The target is a cupin type-2 domain-containing protein from Acinetobacter.

Target sequence: MTNQAFQPFKMQAHLIGLHVENFKTTIESIHNKARSQADWIIGLKDFESTQALHGHYWEKHPKGDETLLLLSGKILLSYCDGQFQNIQSVMLQAGEVIVVPQNTWHRLEVHEAGQLMFFTPAQGSKIEKVEGEADV

Starting antibody Fv, numbered sequentially along each chain: VH: EVQLVESGGGLVQPGGSLRLSCAASGYTFSDYLIHWVRQAPGKGLEWIGGISILSDFTIFSPKFKGRFTISADTSKNTAYLQMNSLRAEDTAVYYCARFEKFSEGNYWGQGTLVTVSS VL: DIQMTQSPSSLSASVGDRVTITCRASSSDSSIILHWYQQKPGKAPKLLIYSIDDLKSGVPSRFSGSRSGTDFTLTISSLQPEDFATYYCQQYLYDDDPTTFGQGTKVEIK

A model of the two together, with the target as the first chain:
Amino acid sequence: MTNQAFQPFKMQAHLIGLHVENFKTTIESIHNKARSQADWIIGLKDFESTQALHGHYWEKHPKGDETLLLLSGKILLSYCDGQFQNIQSVMLQAGEVIVVPQNTWHRLEVHEAGQLMFFTPAQGSKIEKVEGEADV
Amino acid sequence: EVQLVESGGGLVQPGGSLRLSCAASGYTFSDYLIHWVRQAPGKGLEWIGGISILSDFTIFSPKFKGRFTISADTSKNTAYLQMNSLRAEDTAVYYCARFEKFSEGNYWGQGTLVTVSS
Amino acid sequence: DIQMTQSPSSLSASVGDRVTITCRASSSDSSIILHWYQQKPGKAPKLLIYSIDDLKSGVPSRFSGSRSGTDFTLTISSLQPEDFATYYCQQYLYDDDPTTFGQGTKVEIK
């Protein structure tokens, strides 16, 4: 793990790792996210379509809340119960922030291209493919 | 149209070195990783590693770390596989490829044969 | 790193047979993403199925993918003459870029 103080990095290729034990920050690769030793990661994602936000999958974070900050664009956040039923949705617009409570299944659908910043527990994420999409 | 073209294969002596090239076209080179995969005669596919052009970061299968290095030249839209200390078991067809995890984009070169023999 | 064990290593079948090929993951991690490829001699592999069960455009509908626990399955519902080939799975973890291939399954004419 290399931490180079006063060295700028591009967010598009990196994650910021936040470590609660020692309050240190690491700069990590987006290509090895599952191997991060951080407690939280911060990332920036440019998106043009629902696929760019992996919105064909339900996702949850059992180890903590996720915070989403939409810098530009428009996304529909949907969330549901543990049986993927009782789906509820909220539209997130540029400049808005939303907290997804820990262990809550959610997905993102792109309505307008933009940039999303996410603050996510580094480990333990779960995914499930959205049911009923095999025919589309 | 996305195209990947390998070159630089050939016959090499044990202990020798060889650099393979993967020329990419038809897309924005820095937007995707380039991967190297090899296939020994009659054997299966074996992932060697890849490079993120954007971050200039390489990933490797643990098996290949050390003797092989991967690099790229963005001015030429070309990725490279440098192979050192070659052995007979490195004889294979070497492919470069562009994989997509969540969509159907999937592009391979035609492969380049490396033969390591005395 | 997730190990993928592909089975069988080869099989013999007749035109019209239903064929199943399995890749078993060393972990039941729900974050596994898996692709299926067909390869004919002298050719690069061709993607058939991506993301576990999505059919690539232009691939015949007799090919399908599925998952049950640690087992990922490619099914050919009615084998055709052009389907005699070697098949490979390829896996990723959802959040990572390292990948691995199964060892392959050769489908031969009976």

Nothing here is measured: every structure and effect is a prediction.

## Design 1: VL S31W and Y94H

These replacements fall in CDR-L1 and CDR-L3. The starting Fv, the first template, has no reliable pose, so the old residues have no known partners. Predicted affinity goes down. The variant is equally hard to place, leaving the loss unexplained.

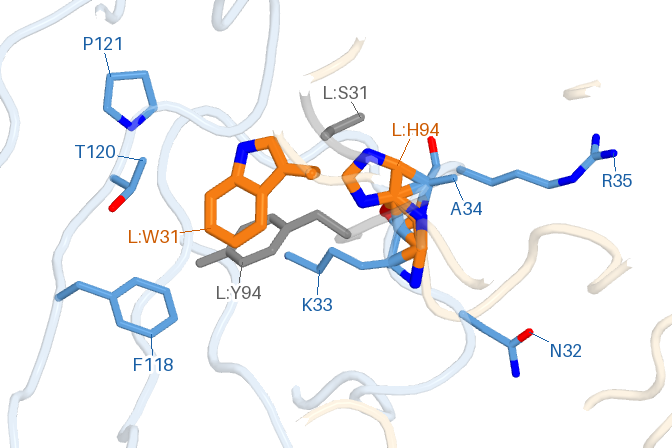
VL S31W and Y94H with target N32 to R35 and F118, designs superimposed; old side chains are gray, new ones orange and target residues blue. Dashes in these pictures mark polar contacts in a single prediction; the text counts only contacts that most of the models share.

## Design 2: VH F102P, VL S30E and D97Y

CDR-H3, CDR-L1 and CDR-L3 of the unplaced template change together. The computed outcome for target engagement is a loss. No trustworthy pose emerges, and no single replacement can be blamed.

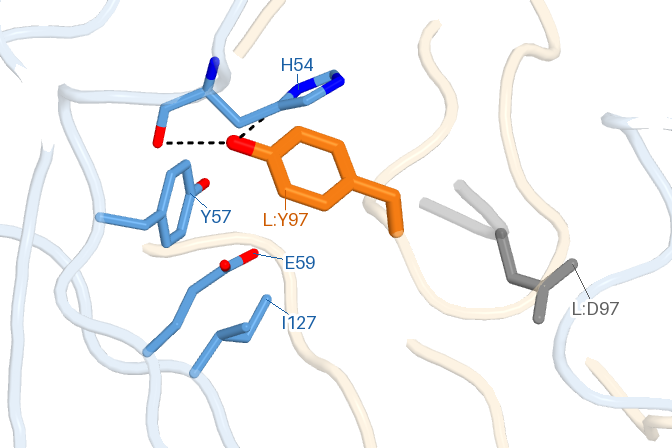
VL D97Y with target H54, Y57, E59 and I127, designs superimposed.

## Design 3: VL Y94P

This CDR-L3 tyrosine, still without assignable contacts, becomes proline. Per the model, this probably impairs recognition. The pose stays uncertain, though proline may restrict the loop unhelpfully.

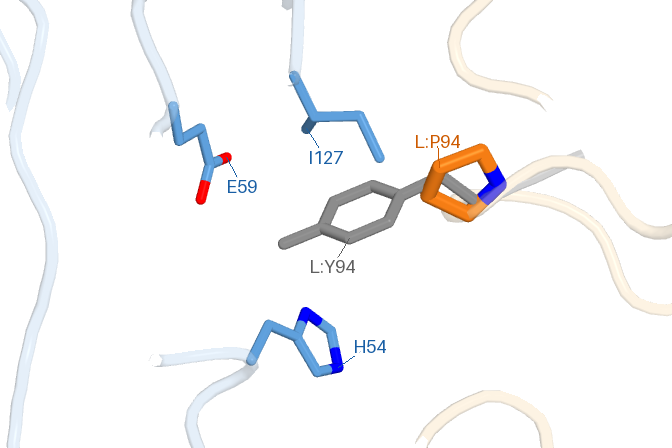
VL Y94P with target H54, E59 and I127.

## Design 4: VL S51E

A CDR-L2 serine with no established partner becomes glutamate. The modelled complex is likely far tighter, and this design becomes the template. A credible pose appears: VL E51 lies against target Y57 and hydrogen-bonds to it, while its backbone bonds to target K129. The longer, polar side chain plausibly anchors the loop.

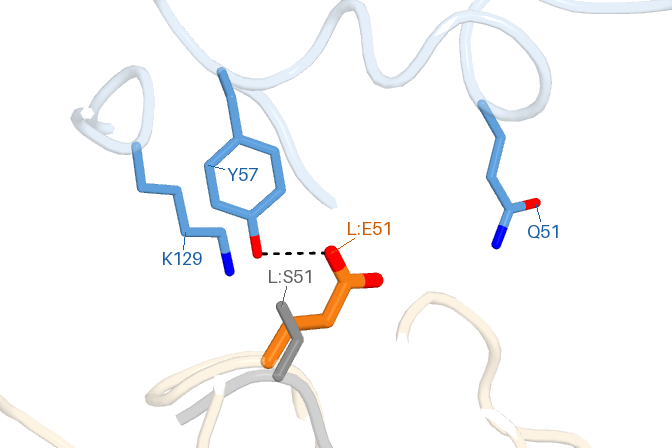
VL S51E with target Q51, Y57 and K129.

## Design 5: VH F57L and VL S31F

VH F57, in CDR-H2, rests against target H31; VL S31 touches target I127 and hydrogen-bonds to its backbone. Predicted affinity stays about the same, and the template stands. In a shifted pose, the leucine adds target A13 and S29, while the phenylalanine meets I127 without the hydrogen bond. Gains and losses may cancel.

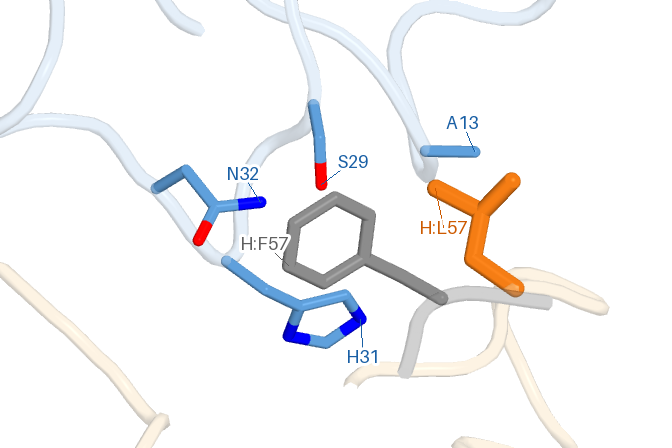
VH F57L with target A13, S29, H31 and N32.

## Design 6: VL S30N and S31T

In CDR-L1, S30 has no lasting contact, while S31 bonds to the backbone of target I127. The computed outcome is an improvement, and both replacements enter the template. The pose shifts: VL N30 meets target K126 and takes over the backbone bond, while VL T31 sits against I127. Sharing the polar and nonpolar work may suit this strand, though neither replacement is tested alone.

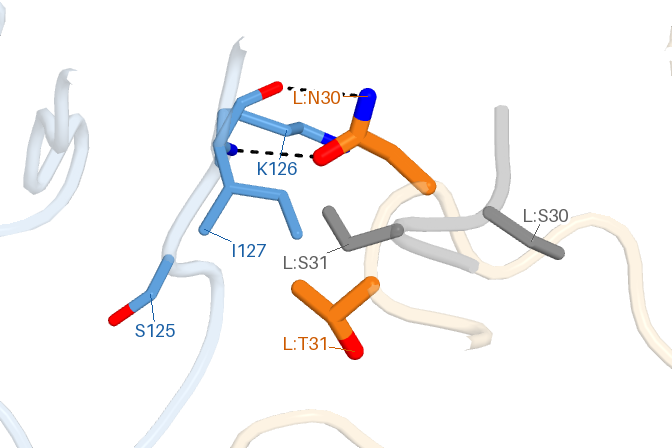
VL S30N and S31T with target S125, K126 and I127.

## Design 7: VL N30S, E51S and Y94F

VL N30 holds target K126 and I127, and VL E51 bonds to target H56, Y57 and K129. VL Y94 hydrogen-bonds to target H54 and E59 and also touches Y57 and I127. Per the model, the replacements probably impair recognition. VL S30 only grazes the target, VL S51 loses H56, and VL F94 keeps most ring contacts but has no hydroxyl for bonding. Any of these could contribute.

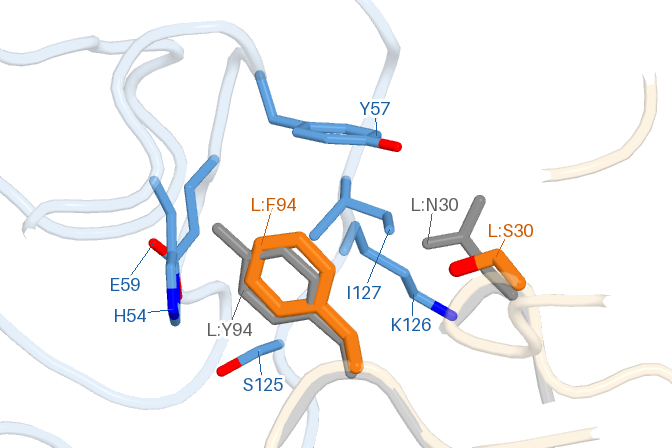
VL Y94F and N30S with target H54, Y57, E59 and S125 to I127.

## Design 8: VL D95W and P98V

In CDR-L3, D95 touches target A34 and forms a salt bridge with K33; P98 only brushes target H31, N32 and R35. The modelled complex is likely about as tight as before, so neither replacement is kept. Tryptophan bonds backbone to backbone with target K33 and A34 and reaches E59, S125 and I127, perhaps offsetting the lost salt bridge. Valine remains peripheral.

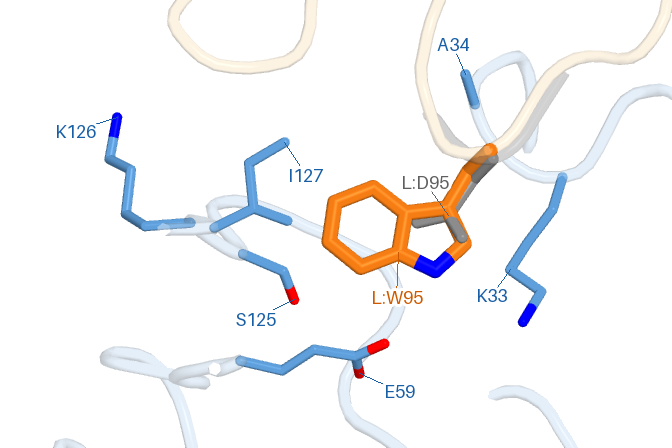
VL D95W with target K33, A34, E59 and S125 to I127.

## Design 9: VL P98I

The same lightly engaged proline now becomes isoleucine. Predicted affinity is essentially unchanged, as is the template. Isoleucine reaches target R35, but nearby VL L93 and D96 give up contacts, possibly cancelling the benefit.

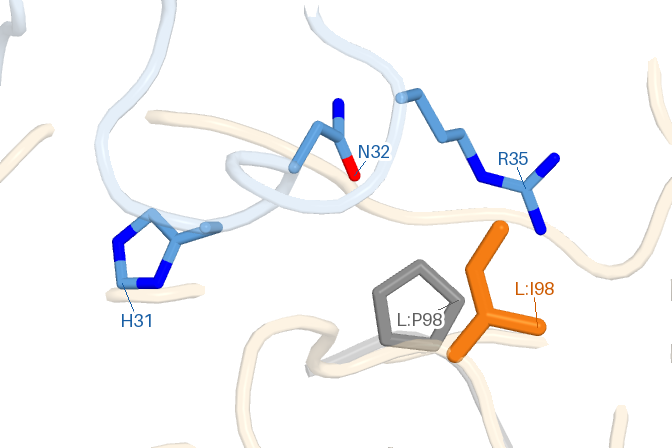
VL P98I with target H31, N32 and R35.

## Design 10: VL D97N

This CDR-L3 aspartate lies against target H31, hydrogen-bonding through both side chain and backbone. The computed outcome for engagement is a loss. Asparagine makes the same contacts, so they do not explain the result; the negative charge may matter beside the histidine.

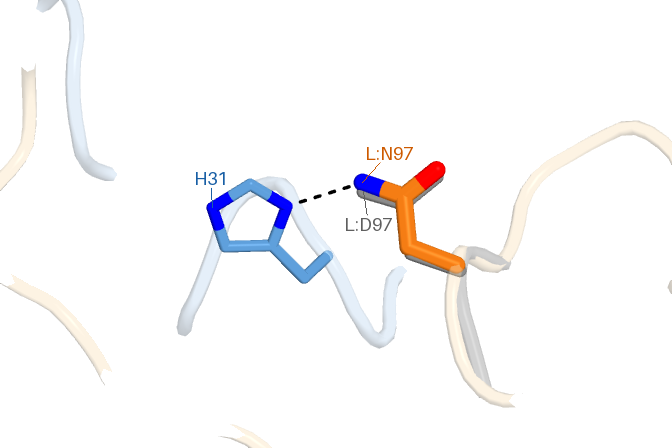
VL D97N with target H31.

## Design 11: VL L93F and D97Q

In CDR-L3, L93 touches target A34 and D97 holds target H31. Per the model, this pair probably impairs recognition severely. The complex no longer has a dependable pose. Losing the charge again may contribute, as may crowding by the larger side chains.

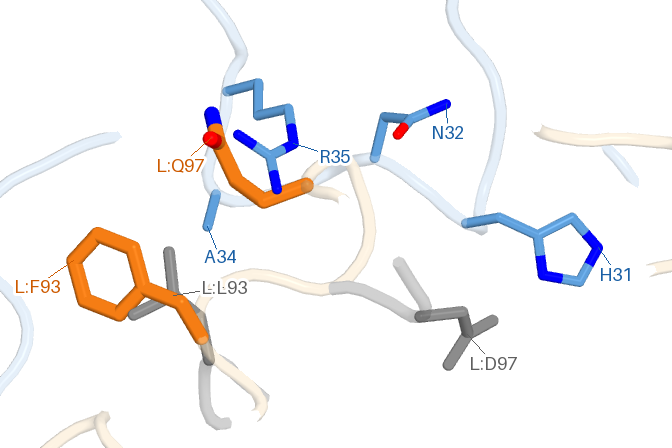
VL L93F and D97Q with target H31, N32, A34 and R35, designs superimposed.

## Design 12: VH F102L

This CDR-H3 phenylalanine sits against target H54, H56 and Y57. The modelled complex is likely tighter with leucine, which joins the template. It keeps those partners and adds a hydrogen bond from its backbone to H56. A smaller, flexible hydrophobic side chain may fit these rings better.

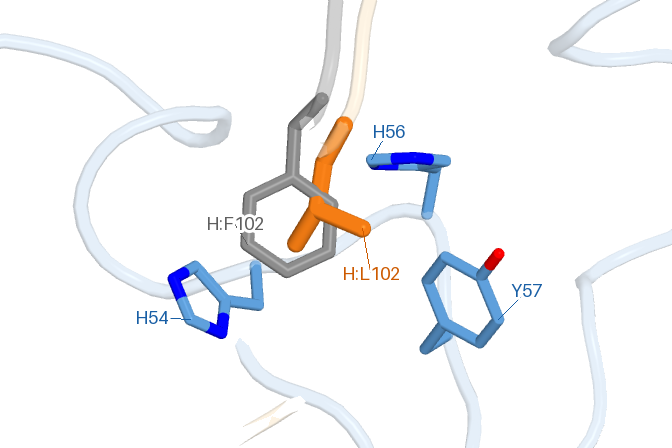
VH F102L with target H54, H56 and Y57.

## Design 13: VH L102T and VL Y94L

VH L102 and VL Y94 both touch target H54 and Y57, and the tyrosine bonds to H54 and E59. Predicted affinity drops sharply. Threonine bonds to target Q51 instead, while the new leucine keeps only H54 and I127. VL D95 also ends up near the like-charged target E59. Both replacements abandon Y57, a plausible part of the cost.

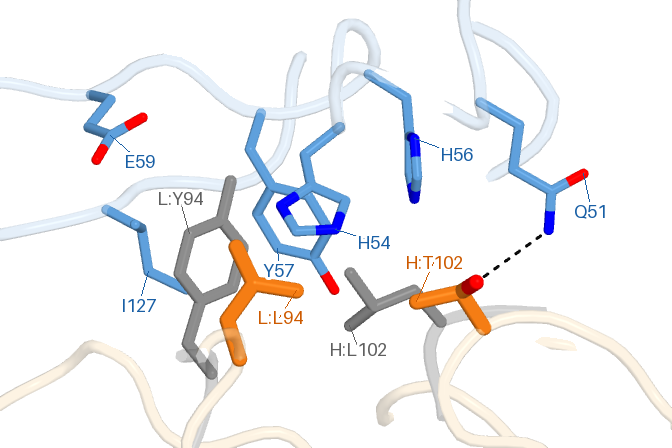
VH L102T and VL Y94L with target Q51, H54, Y57, E59 and I127.

## Design 14: VH S52D and F57I, VL P98I

In CDR-H2, S52 touches target H31, and F57 touches target S29 and H31; VL P98 is still marginal. The computed outcome is an improvement, and all three enter the template. VH D52 hydrogen-bonds to H31, VH I57 contacts target A13 and H31, and VL I98 meets target R35. Since P98I alone made little difference, the VH pair is the likelier cause, perhaps by placing another carboxylate at the histidine.

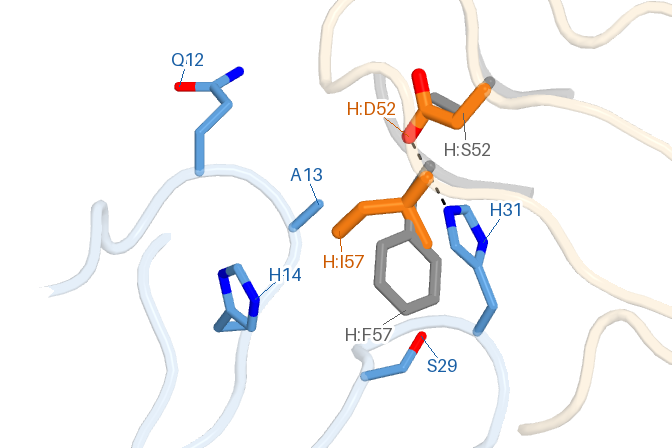
VH S52D and F57I with target A13, H14, S29 and H31.

## Design 15: VL Y94Q

The tyrosine spans target H54, Y57, E59 and I127. Per the model, glutamine probably weakens recognition greatly. It still bonds to H54 and touches I127 but loses Y57 and E59, and VH L102 also parts from Y57. Polarity without the ring seems insufficient.

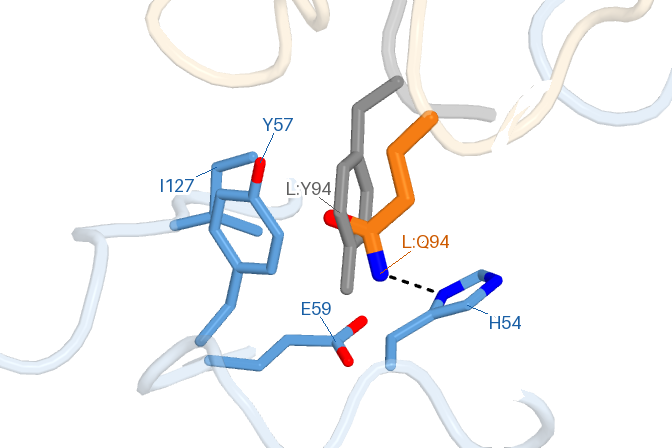
VL Y94Q with target H54, Y57, E59 and I127.

## Design 16: VL I33T

This CDR-L1 isoleucine leans on target Y57. The modelled complex is likely looser with threonine. It makes no persistent contact, probably being too short and polar to cover the ring.

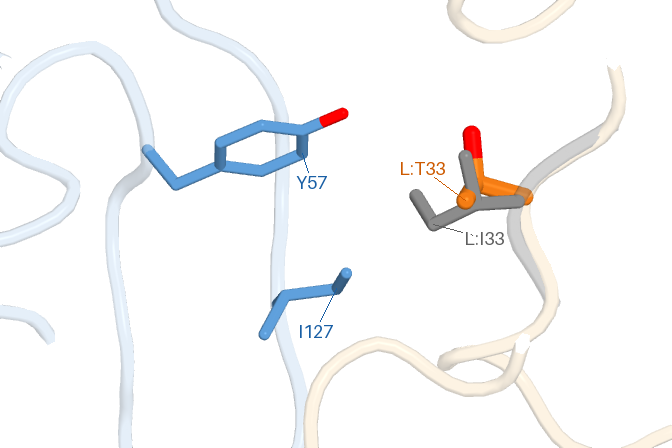
VL I33T with target Y57 and I127.

## Design 17: VH L102P

In the current template, this leucine touches target H54 and Y57. Predicted affinity goes down. Proline meets only target H56, and VL D95 loses its backbone bonds to target K33 and A34. Proline probably lacks the reach and may reshape CDR-H3.

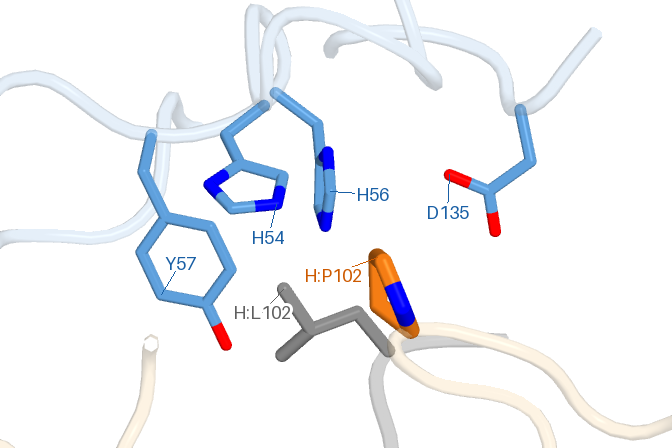
VH L102P with target H54, H56, Y57 and D135.

## What the target wants

Design 14 is the best overall, with a confidently modelled interface and predicted binding far stronger than at the start. It carries VH S52D, F57I and F102L, and VL S30N, S31T, S51E and P98I.

Its sequence: VH: EVQLVESGGGLVQPGGSLRLSCAASGYTFSDYLIHWVRQAPGKGLEWIGGIDILSDITIFSPKFKGRFTISADTSKNTAYLQMNSLRAEDTAVYYCARFEKLSEGNYWGQGTLVTVSS VL: DIQMTQSPSSLSASVGDRVTITCRASSSDNTIILHWYQQKPGKAPKLLIYEIDDLKSGVPSRFSGSRSGTDFTLTISSLQPEDFATYYCQQYLYDDDITTFGQGTKVEIK

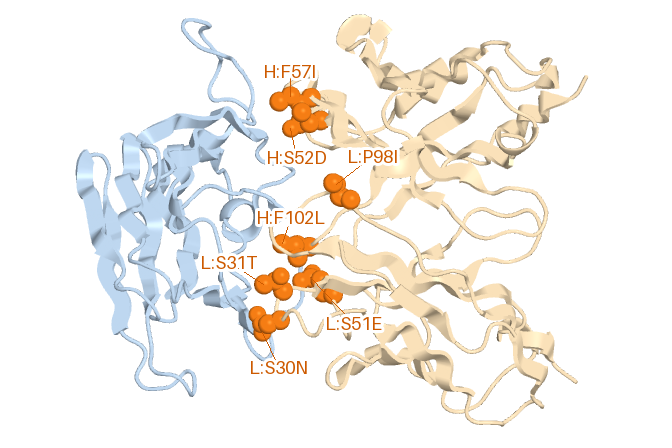
The final complex, with the target pale blue, the binder pale orange and side chains that differ from the start as orange spheres.

The predictions favor surrounding target Y57 and its neighbours H54, H56 and E59. That calls for glutamate at VL 51, tyrosine with both ring and hydroxyl at VL 94, isoleucine at VL 33 and leucine at VH 102.

At target H31, they favor aspartate at VL 97 and probably VH 52, with hydrophobic support from VH L33, I57 and I59. VL N30 and T31 suit target K126 and I127. Acidic residues meet the basic ones: VL D53 and D54 pair with target K129, VL D95 with K33, and VL D1 and D96 with R35. VL 95 and 98 appear tolerant of change.

The predictions argue against replacing VL Y94, neutralizing VL D97, or shortening the hydrophobic side chains at VL 33 and VH 102.